# Reading a minibinder's interface with a DUF1801 protein

The target is a DUF1801 domain-containing protein from Bacteroidota: MKQVDAYFQQLTEPNKSCLLALQSIILQQDPDVTAEWKYAMPMYCYKGKMFCFIRVDSKSQLPYIGMVEGKRLNYPGLEQGDRARMKIMTFDPGADLPADVLHEMLNEALDFYRKGIIKIEKEKLNQHTRRAGKR

The starting design is a 63-residue minibinder: DEEERRRLRERVRRLVRAGDKEEVKRLIKRYKDDDELLAIIRDVILDMNQDDEFEGLLDEVEQ

Structure prediction before any mutation:
Amino acid sequence: MKQVDAYFQQLTEPNKSCLLALQSIILQQDPDVTAEWKYAMPMYCYKGKMFCFIRVDSKSQLPYIGMVEGKRLNYPGLEQGDRARMKIMTFDPGADLPADVLHEMLNEALDFYRKGIIKIEKEKLNQHTRRAGKR
Amino acid sequence: DEEERRRLRERVRRLVRAGDKEEVKRLIKRYKDDDELLAIIRDVILDMNQDDEFEGLLDEVEQ
């Protein structure tokens, strides 16, 4: 079983359903988005470059999405705190996800990668092309 | 606890800024059995590692 699948299987409700819904929303944004296991959590990469991640916070026990280049984004509830670039948005796992806001935010974030504002290393692109050919 | 967590974050930030991969590796190994402190180290590395230079350190230690 892949480590991403194992992470979801050990979660309890309502966090499990919330994070699975988040994953579905993230993966639907672009066919070049892949779910990977990095930093001991689900990491979503565009053409091999990390752009967001999801997790349950160990202190609050609430699910959240982290935007790797969050400094470039401004959305209600998306908070930087003391971070250098990342921002997180925390959810109530018992409530519906704000899907329209998430779609807008994720698409804006992906545009930074699509337009070359955030550079993707050539070796990551080559590895992604090989994996994408096997889909 | 909270004070230890704060000192660890600042130490890791300083080490990543300095490019001191060897000391970061030592911290990861030191705290390998403490999931909370490891998560702090991982989060700081992820937040500061724009070119993925430190990405492989966790894989090296965990093998």

The site on the target includes a hydrophobic patch formed by Tyr39, Met43, Met50, Phe53 and Met86, a loop running from Asp82 to Met86, and basic residues such as Lys38, Lys49, Arg55 and Lys124. The binder meets it mainly with helix 3 and the loop that follows.

All structures and binding outcomes here come from computation, and none has been measured. Each candidate mutates the binder and is compared with the baseline, the best design up to that point.

## 1. E55S

The binder's loop residue Glu55 lies against the target's Lys38 and forms salt bridges with it and Lys124. Can a small, neutral serine take its place?

Prediction: The effect is strongly negative. Ser55 rests against the target's Tyr39, the salt bridges at this position vanish, and the binder shifts. The acid probably helps to hold it in place.

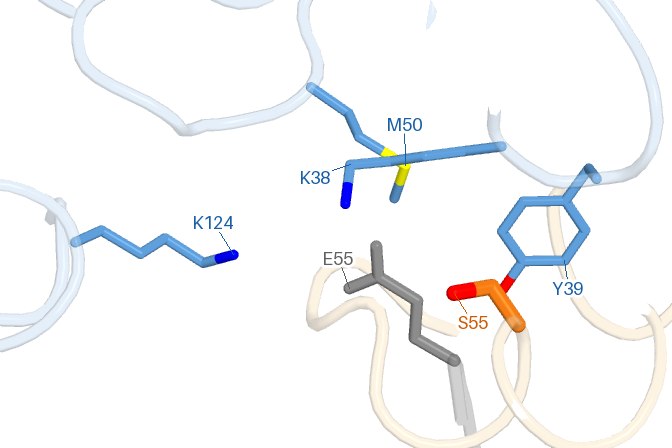
E55S beside the target's Lys38, Tyr39 and Lys124, with the old side chain gray, the new one orange and target residues blue. Dashes in these pictures mark polar contacts in a single prediction; some don't hold up in repeat predictions, and the text doesn't count them.

## 2. L46I

Leu46, on the binder's helix 3, nestles among the target's Tyr39, Met43, Met50, Phe53 and Met86, while its backbone hydrogen-bonds to Arg85. Does an isomer of leucine serve as well?

Prediction: The effect is negative. Ile46 keeps the other contacts but loses the target's Met43 and Met50. Branching closer to the backbone probably limits its reach into the patch.

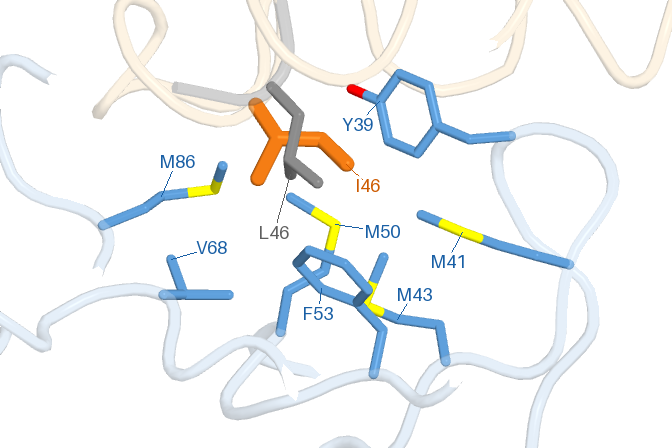
L46I among the target's Tyr39, Met43, Met50, Phe53 and Met86.

## 3. Q50K

Gln50, in the binder's loop, leans on the target's Arg85. What does a positive charge do here?

Prediction: The effect is essentially neutral, and the baseline stays. Lys50 only grazes the target's Lys49 and Arg85, which suggests that the glutamine's contact contributes little.

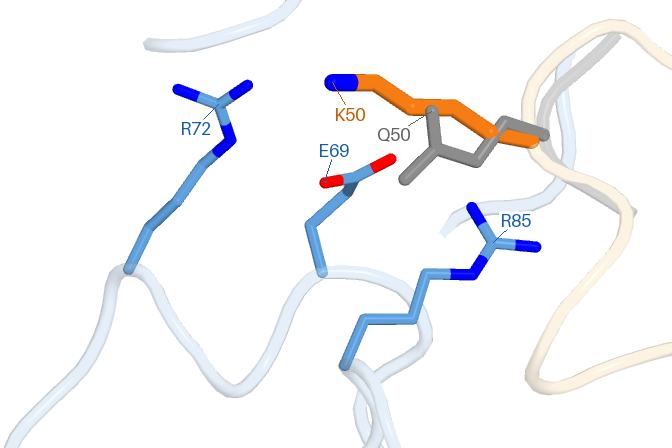
Q50K with the target's Glu69, Arg72 and Arg85.

## 4. L46A

The binder's Leu46 spans the target's hydrophobic patch from Tyr39 to Met86. What if it shrinks to alanine?

Prediction: The change has a negative effect. Ala46 retains only the target's Tyr39 and the backbone hydrogen bond to Arg85. With the rest of the interface unchanged, lost hydrophobic contact is the likely cost.

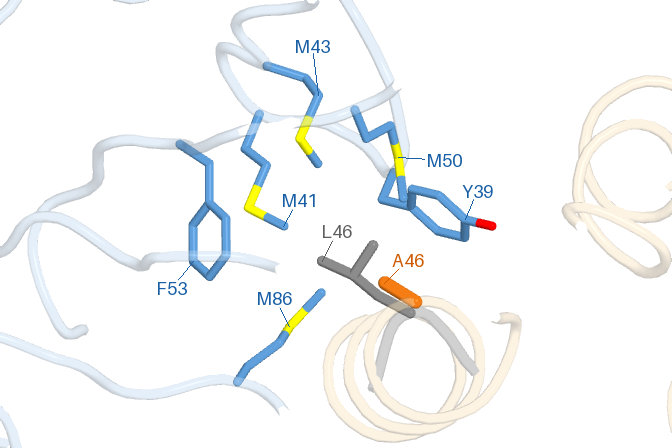
L46A facing the target's Tyr39, Met43, Met50, Phe53 and Met86.

## 5. L46F

The binder's Leu46 touches both methionines and aromatic rings on the target. How does a larger, aromatic side chain fare among them?

Prediction: Negative is the computed effect. Phe46 additionally reaches the target's Met41 and Val68, but its neighbors suffer: the binder's Ile45 leaves Tyr39, Asp47 loses its hydrogen bond to the Met86 backbone, and Asn49 loses its bond to Arg85. The ring seems to make room at their expense.

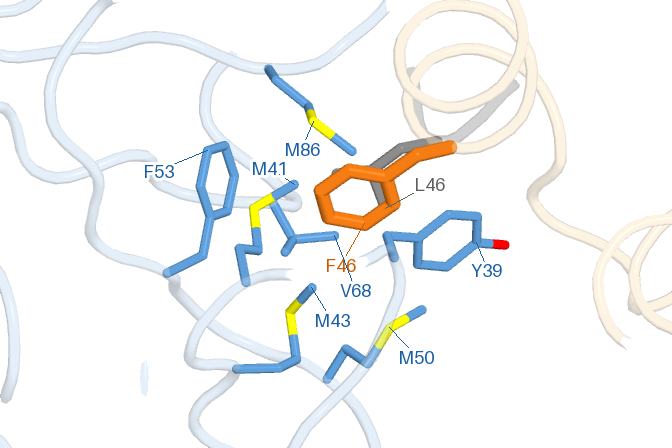
L46F with the target's Tyr39, Met41, Phe53, Val68 and Met86.

## 6. L46Y

The target side chains around the binder's Leu46, including Met43, Met50 and Phe53, are largely nonpolar. What happens with a ring that carries a hydroxyl?

Prediction: The effect is strongly negative. The binder can no longer be placed reliably, so there are no contacts to interpret. Tyrosine may combine too much bulk with a polar group that is costly to bury.

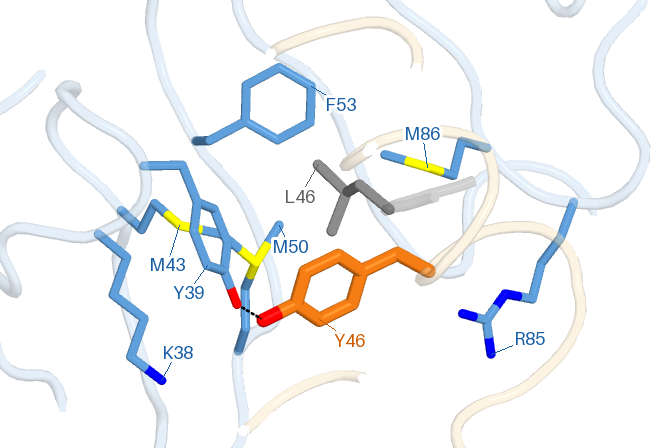
L46Y with the target's Tyr39, Met43, Met50, Phe53 and Met86.

## 7. R42K

Arg42, on the binder's helix 3, lies along the target's Tyr39 and Ala40. Is lysine, with the same charge, interchangeable with it?

Prediction: The swap has a large negative effect. Lys42 loses the target's Ala40, but still touches Tyr39 and gains a hydrogen bond to its backbone. These modest changes do not explain so large a drop.

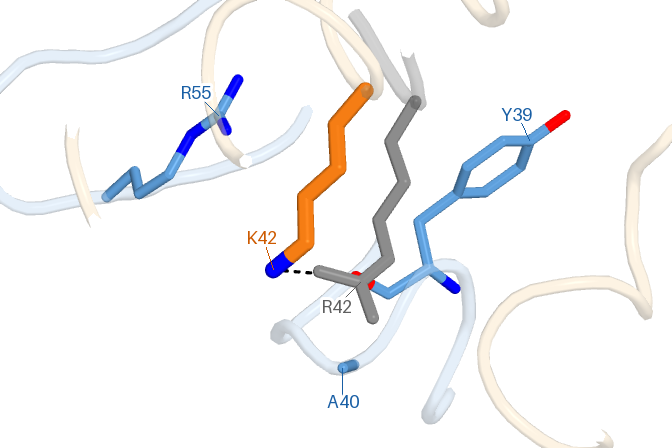
R42K near the target's Tyr39, Ala40 and Arg55.

## 8. N49D

The binder's loop residue Asn49 hydrogen-bonds to the target's Tyr39 and, through its backbone, to Arg85. What follows when the amide becomes an acid?

Prediction: The effect is positive, and this candidate becomes the baseline. Asp49 keeps the backbone bond and loses the one to Tyr39, while the binder's Glu55 gains contact with the target's Met50. No new salt bridge appears, but extra negative charge may suit this basic surface.

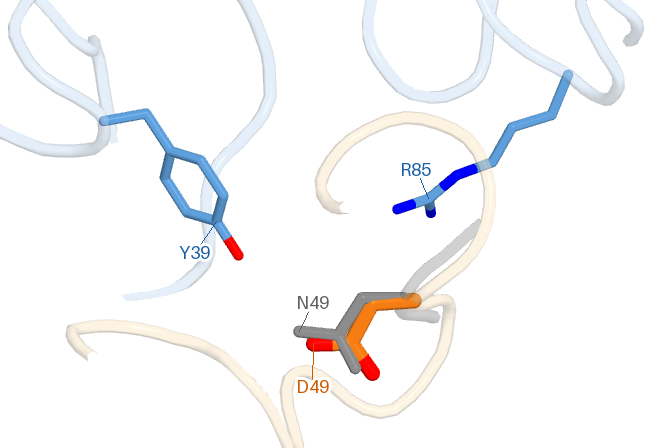
N49D beside the target's Tyr39 and Arg85.

## 9. E55S

With Asp49 in place, the binder's Glu55 touches the target's Met50 and pairs with Lys38 and Lys124. Can serine substitute now that the loop has another acid?

Prediction: Again the effect is strongly negative. Ser55 contacts just the target's Tyr39, and the binder's Asp52 trades its salt bridge with Lys49 for one with Lys38. Neither that rearrangement nor the added acid appears to replace the glutamate.

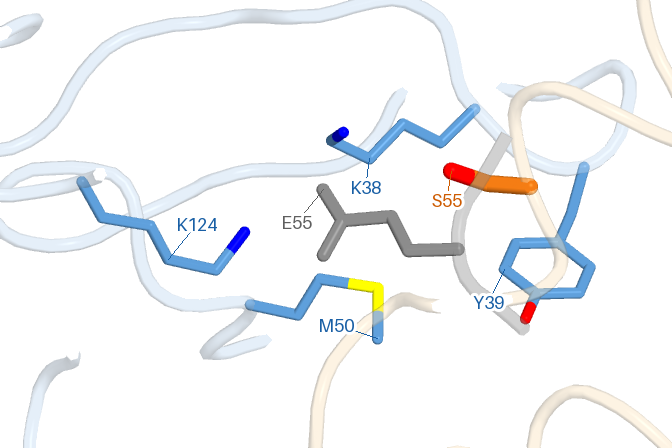
E55S with the target's Lys38, Tyr39, Met50 and Lys124.

## 10. R42M

The binder's Arg42 touches the target's Tyr39 and Ala40 without forming a salt bridge. How does uncharged, flexible methionine compare?

Prediction: The mutation has a positive effect, so the baseline now carries N49D/R42M. Met42 stays against the target's Tyr39, and the binder's Leu58 moves from Tyr39 to Ala40. A nonpolar chain plausibly suits this ring, and the basic surface around it, better than arginine or lysine does.

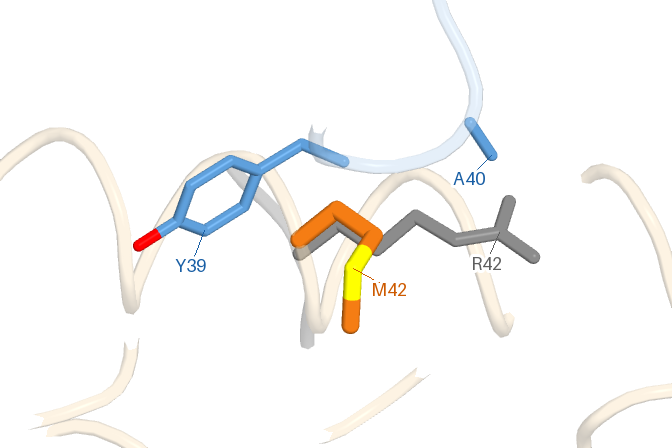
R42M beside the target's Tyr39 and Ala40.

## 11. L58F

Leu58, on the binder's helix 4, now sits against the target's Ala40. What does phenylalanine do at this spot?

Prediction: A large negative effect results. Phe58 contacts the target's Tyr39 instead, and the binder's Met42 picks up Ala40. The ring may crowd this corner, though the contacts alone do not account for the size of the loss.

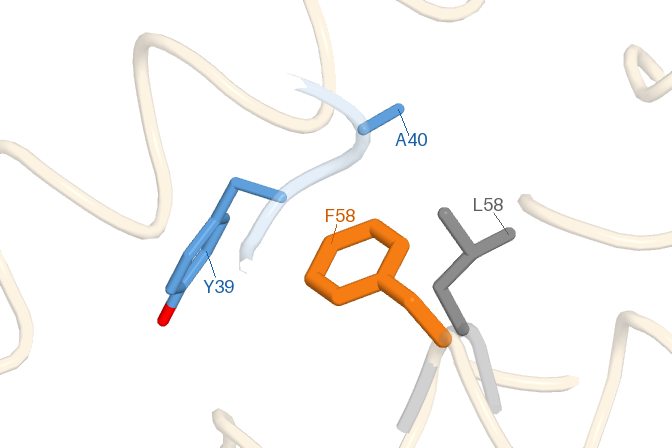
L58F near the target's Tyr39 and Ala40.

## 12. A39D

The binder's Ala39, on helix 3, only brushes the target's Arg55. What happens when an acid goes in beside that arginine?

Prediction: The effect is strongly negative. Asp39 pairs with the target's Arg83 instead, and the binder shifts: its Asp43 loses the salt bridge to Arg55, and its Leu46 leaves Tyr39. The new charge pair apparently comes at the cost of a better overall fit.

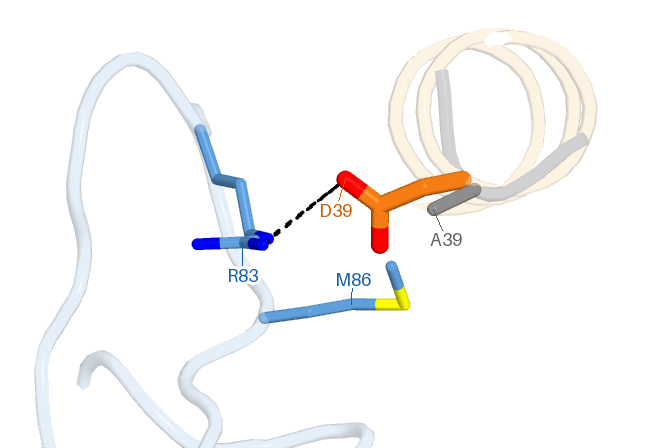
A39D with the target's Arg83 and Met86, the earlier binder superimposed on the candidate.

## 13. E55Q

The binder's Glu55 reaches the target's Met50 and forms salt bridges with Lys38 and Lys124. Is glutamine, similar in shape but neutral, enough?

Prediction: The computed effect is large and negative. Gln55 still lies against the target's Lys38, but the salt bridges and the Met50 contact are gone. Since length is preserved, this points to the charge as what matters.

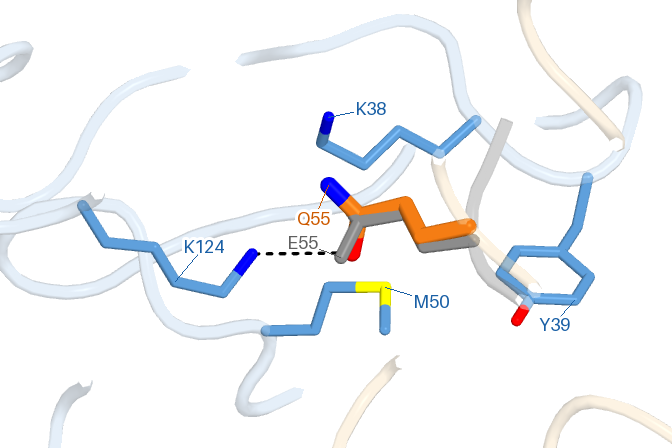
E55Q among the target's Lys38, Tyr39, Met50 and Lys124.

## 14. L46I

In the N49D/R42M baseline, the binder's Leu46 still contacts the target's Tyr39, Met43, Met50, Phe53 and Met86. How does isoleucine behave in this setting?

Prediction: Here the effect is strongly negative. The binder docks differently, with Ile46 against the target's Phe53 and Arg55 and its backbone bonded to Arg83. Leucine's shape seems to help set the binder's position.

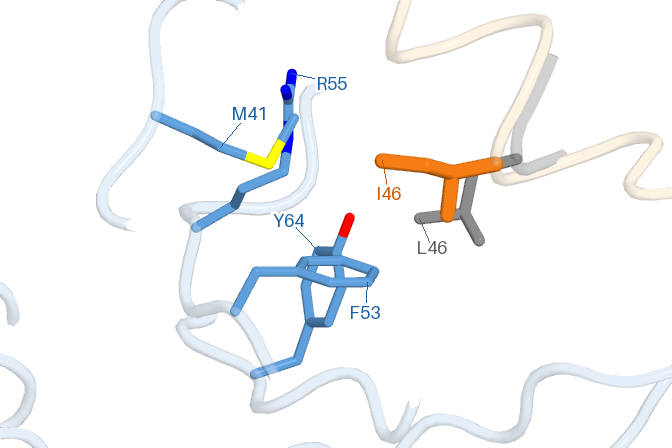
L46I with the target's Met41, Phe53, Arg55 and Tyr64, the earlier binder superimposed on the candidate.

## 15. E55S

The binder's Glu55 still bridges the target's Lys38 and Lys124 and touches Met50. With both Met42 and Asp49 present, can it give way to serine?

Prediction: The effect remains strongly negative. The binder takes up another orientation, leaving Ser55 in only glancing contact with the target's Arg85. This fits the idea of the glutamate as an anchor.

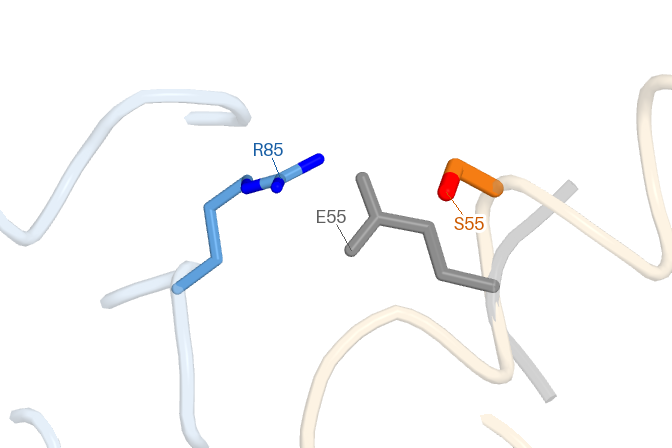
E55S with the target's Arg85, the earlier binder superimposed on the candidate.

## 16. L46F

The binder's Leu46 occupies the patch around the target's Met43 and Phe53, one helical turn from its own Met42. Does phenylalanine fit with this neighbor?

Prediction: The effect is negative, and by a wide margin. Phe46 reaches the target's Val68 but loses Met43 and Phe53. The binder slides, breaking the salt bridges from its Arg13 and Asp43 to the target's Asp82 and Arg55, although others form. Excess bulk is again the likely cause.

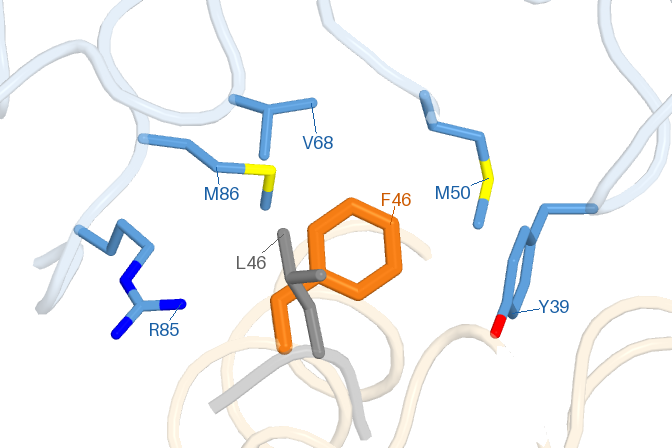
L46F among the target's Tyr39, Met50, Val68, Arg85 and Met86.

## 17. F54I

The binder's loop residue Phe54 makes only marginal contact with the target's Tyr39. What comes of exchanging it for isoleucine?

Prediction: The exchange has a strongly negative effect. Ile54 has no consistent contact with the target, and the binder settles in a different place. The lost contact hardly explains this; Phe54 may instead support the binder's own loop.

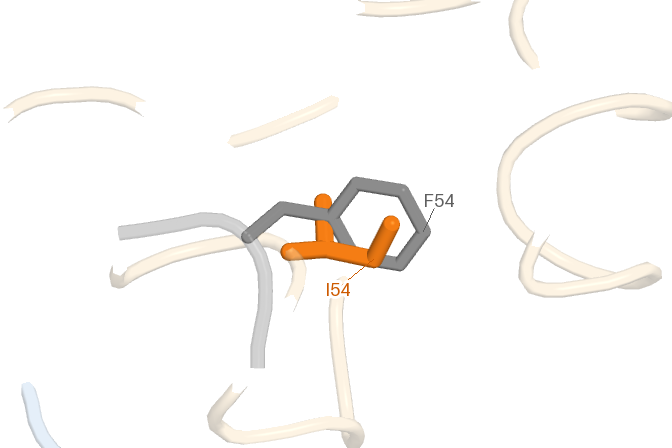
F54I, with the earlier binder superimposed on the candidate and no target residue near enough to draw.

## 18. D47E

Asp47, on the binder's helix 3, tucks against the target's Arg83, Ala84 and Met86, and hydrogen-bonds to the backbone of Ala84, Arg85 and Met86. What difference does an extra methylene make?

Prediction: It has a large negative effect. The binder reorients, and Glu47 merely skims the target's Lys59. Backbone hydrogen bonds demand precise geometry, which the longer acid probably cannot supply.

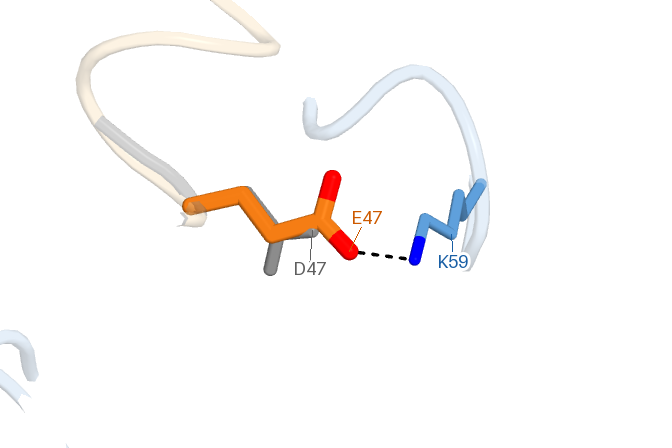
D47E with the target's Lys59, the earlier binder superimposed on the candidate.

## 19. E55W

Besides pairing with the target's Lys38 and Lys124, the binder's Glu55 touches nonpolar Met50. How does a large aromatic side chain do in its place?

Prediction: The effect is strongly negative. In a different binding arrangement, Trp55 lies against the target's Phe53, Val68, Arg85 and Met86. It loses the salt bridges, as serine and glutamine do, and may also compete for the patch that the binder's Leu46 normally occupies.

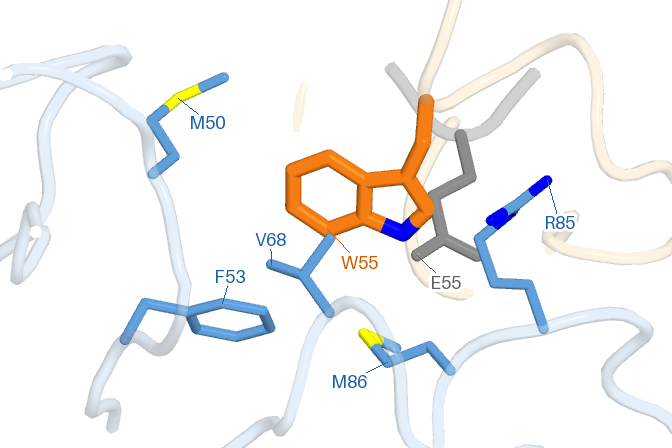
W55 of E55W among the target's Met50, Phe53, Val68, Arg85 and Met86, the earlier binder superimposed on the candidate.

## What this target asks of a binder

The best design carries N49D/R42M: DEEERRRLRERVRRLVRAGDKEEVKRLIKRYKDDDELLAIIMDVILDMDQDDEFEGLLDEVEQ

Its predicted binding is much better than that of the starting design, and its interface is modelled with confidence.

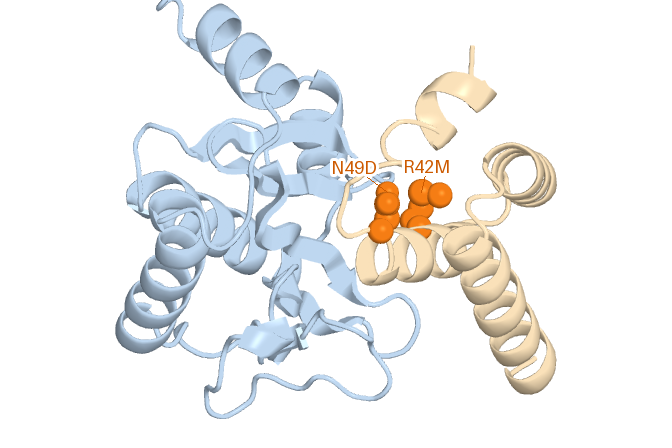
The final complex, with the target pale blue, the binder pale orange and the side chains that differ from the start as orange spheres.

The predictions favor a binder built around Leu46, Asp47 and Glu55. Leucine at 46 fits the target's hydrophobic patch better than the smaller, differently branched or aromatic alternatives tried. Position 47 calls for a short acid against the target's backbone from Ala84 to Met86, and position 55 for a glutamate that reaches Lys38 and Lys124.

Around these, the predictions favor methionine at binder position 42 against the target's Tyr39, aspartate at 49, leucine at 58 and phenylalanine at 54, while position 50 accepts glutamine or lysine. They argue against lysine at 42, an aromatic ring at 46 or 58, and any loss of charge at 55. Acids need careful placement even on this basic surface: aspartate is predicted to help at binder position 49, but at 39 it displaces the binder despite forming a salt bridge.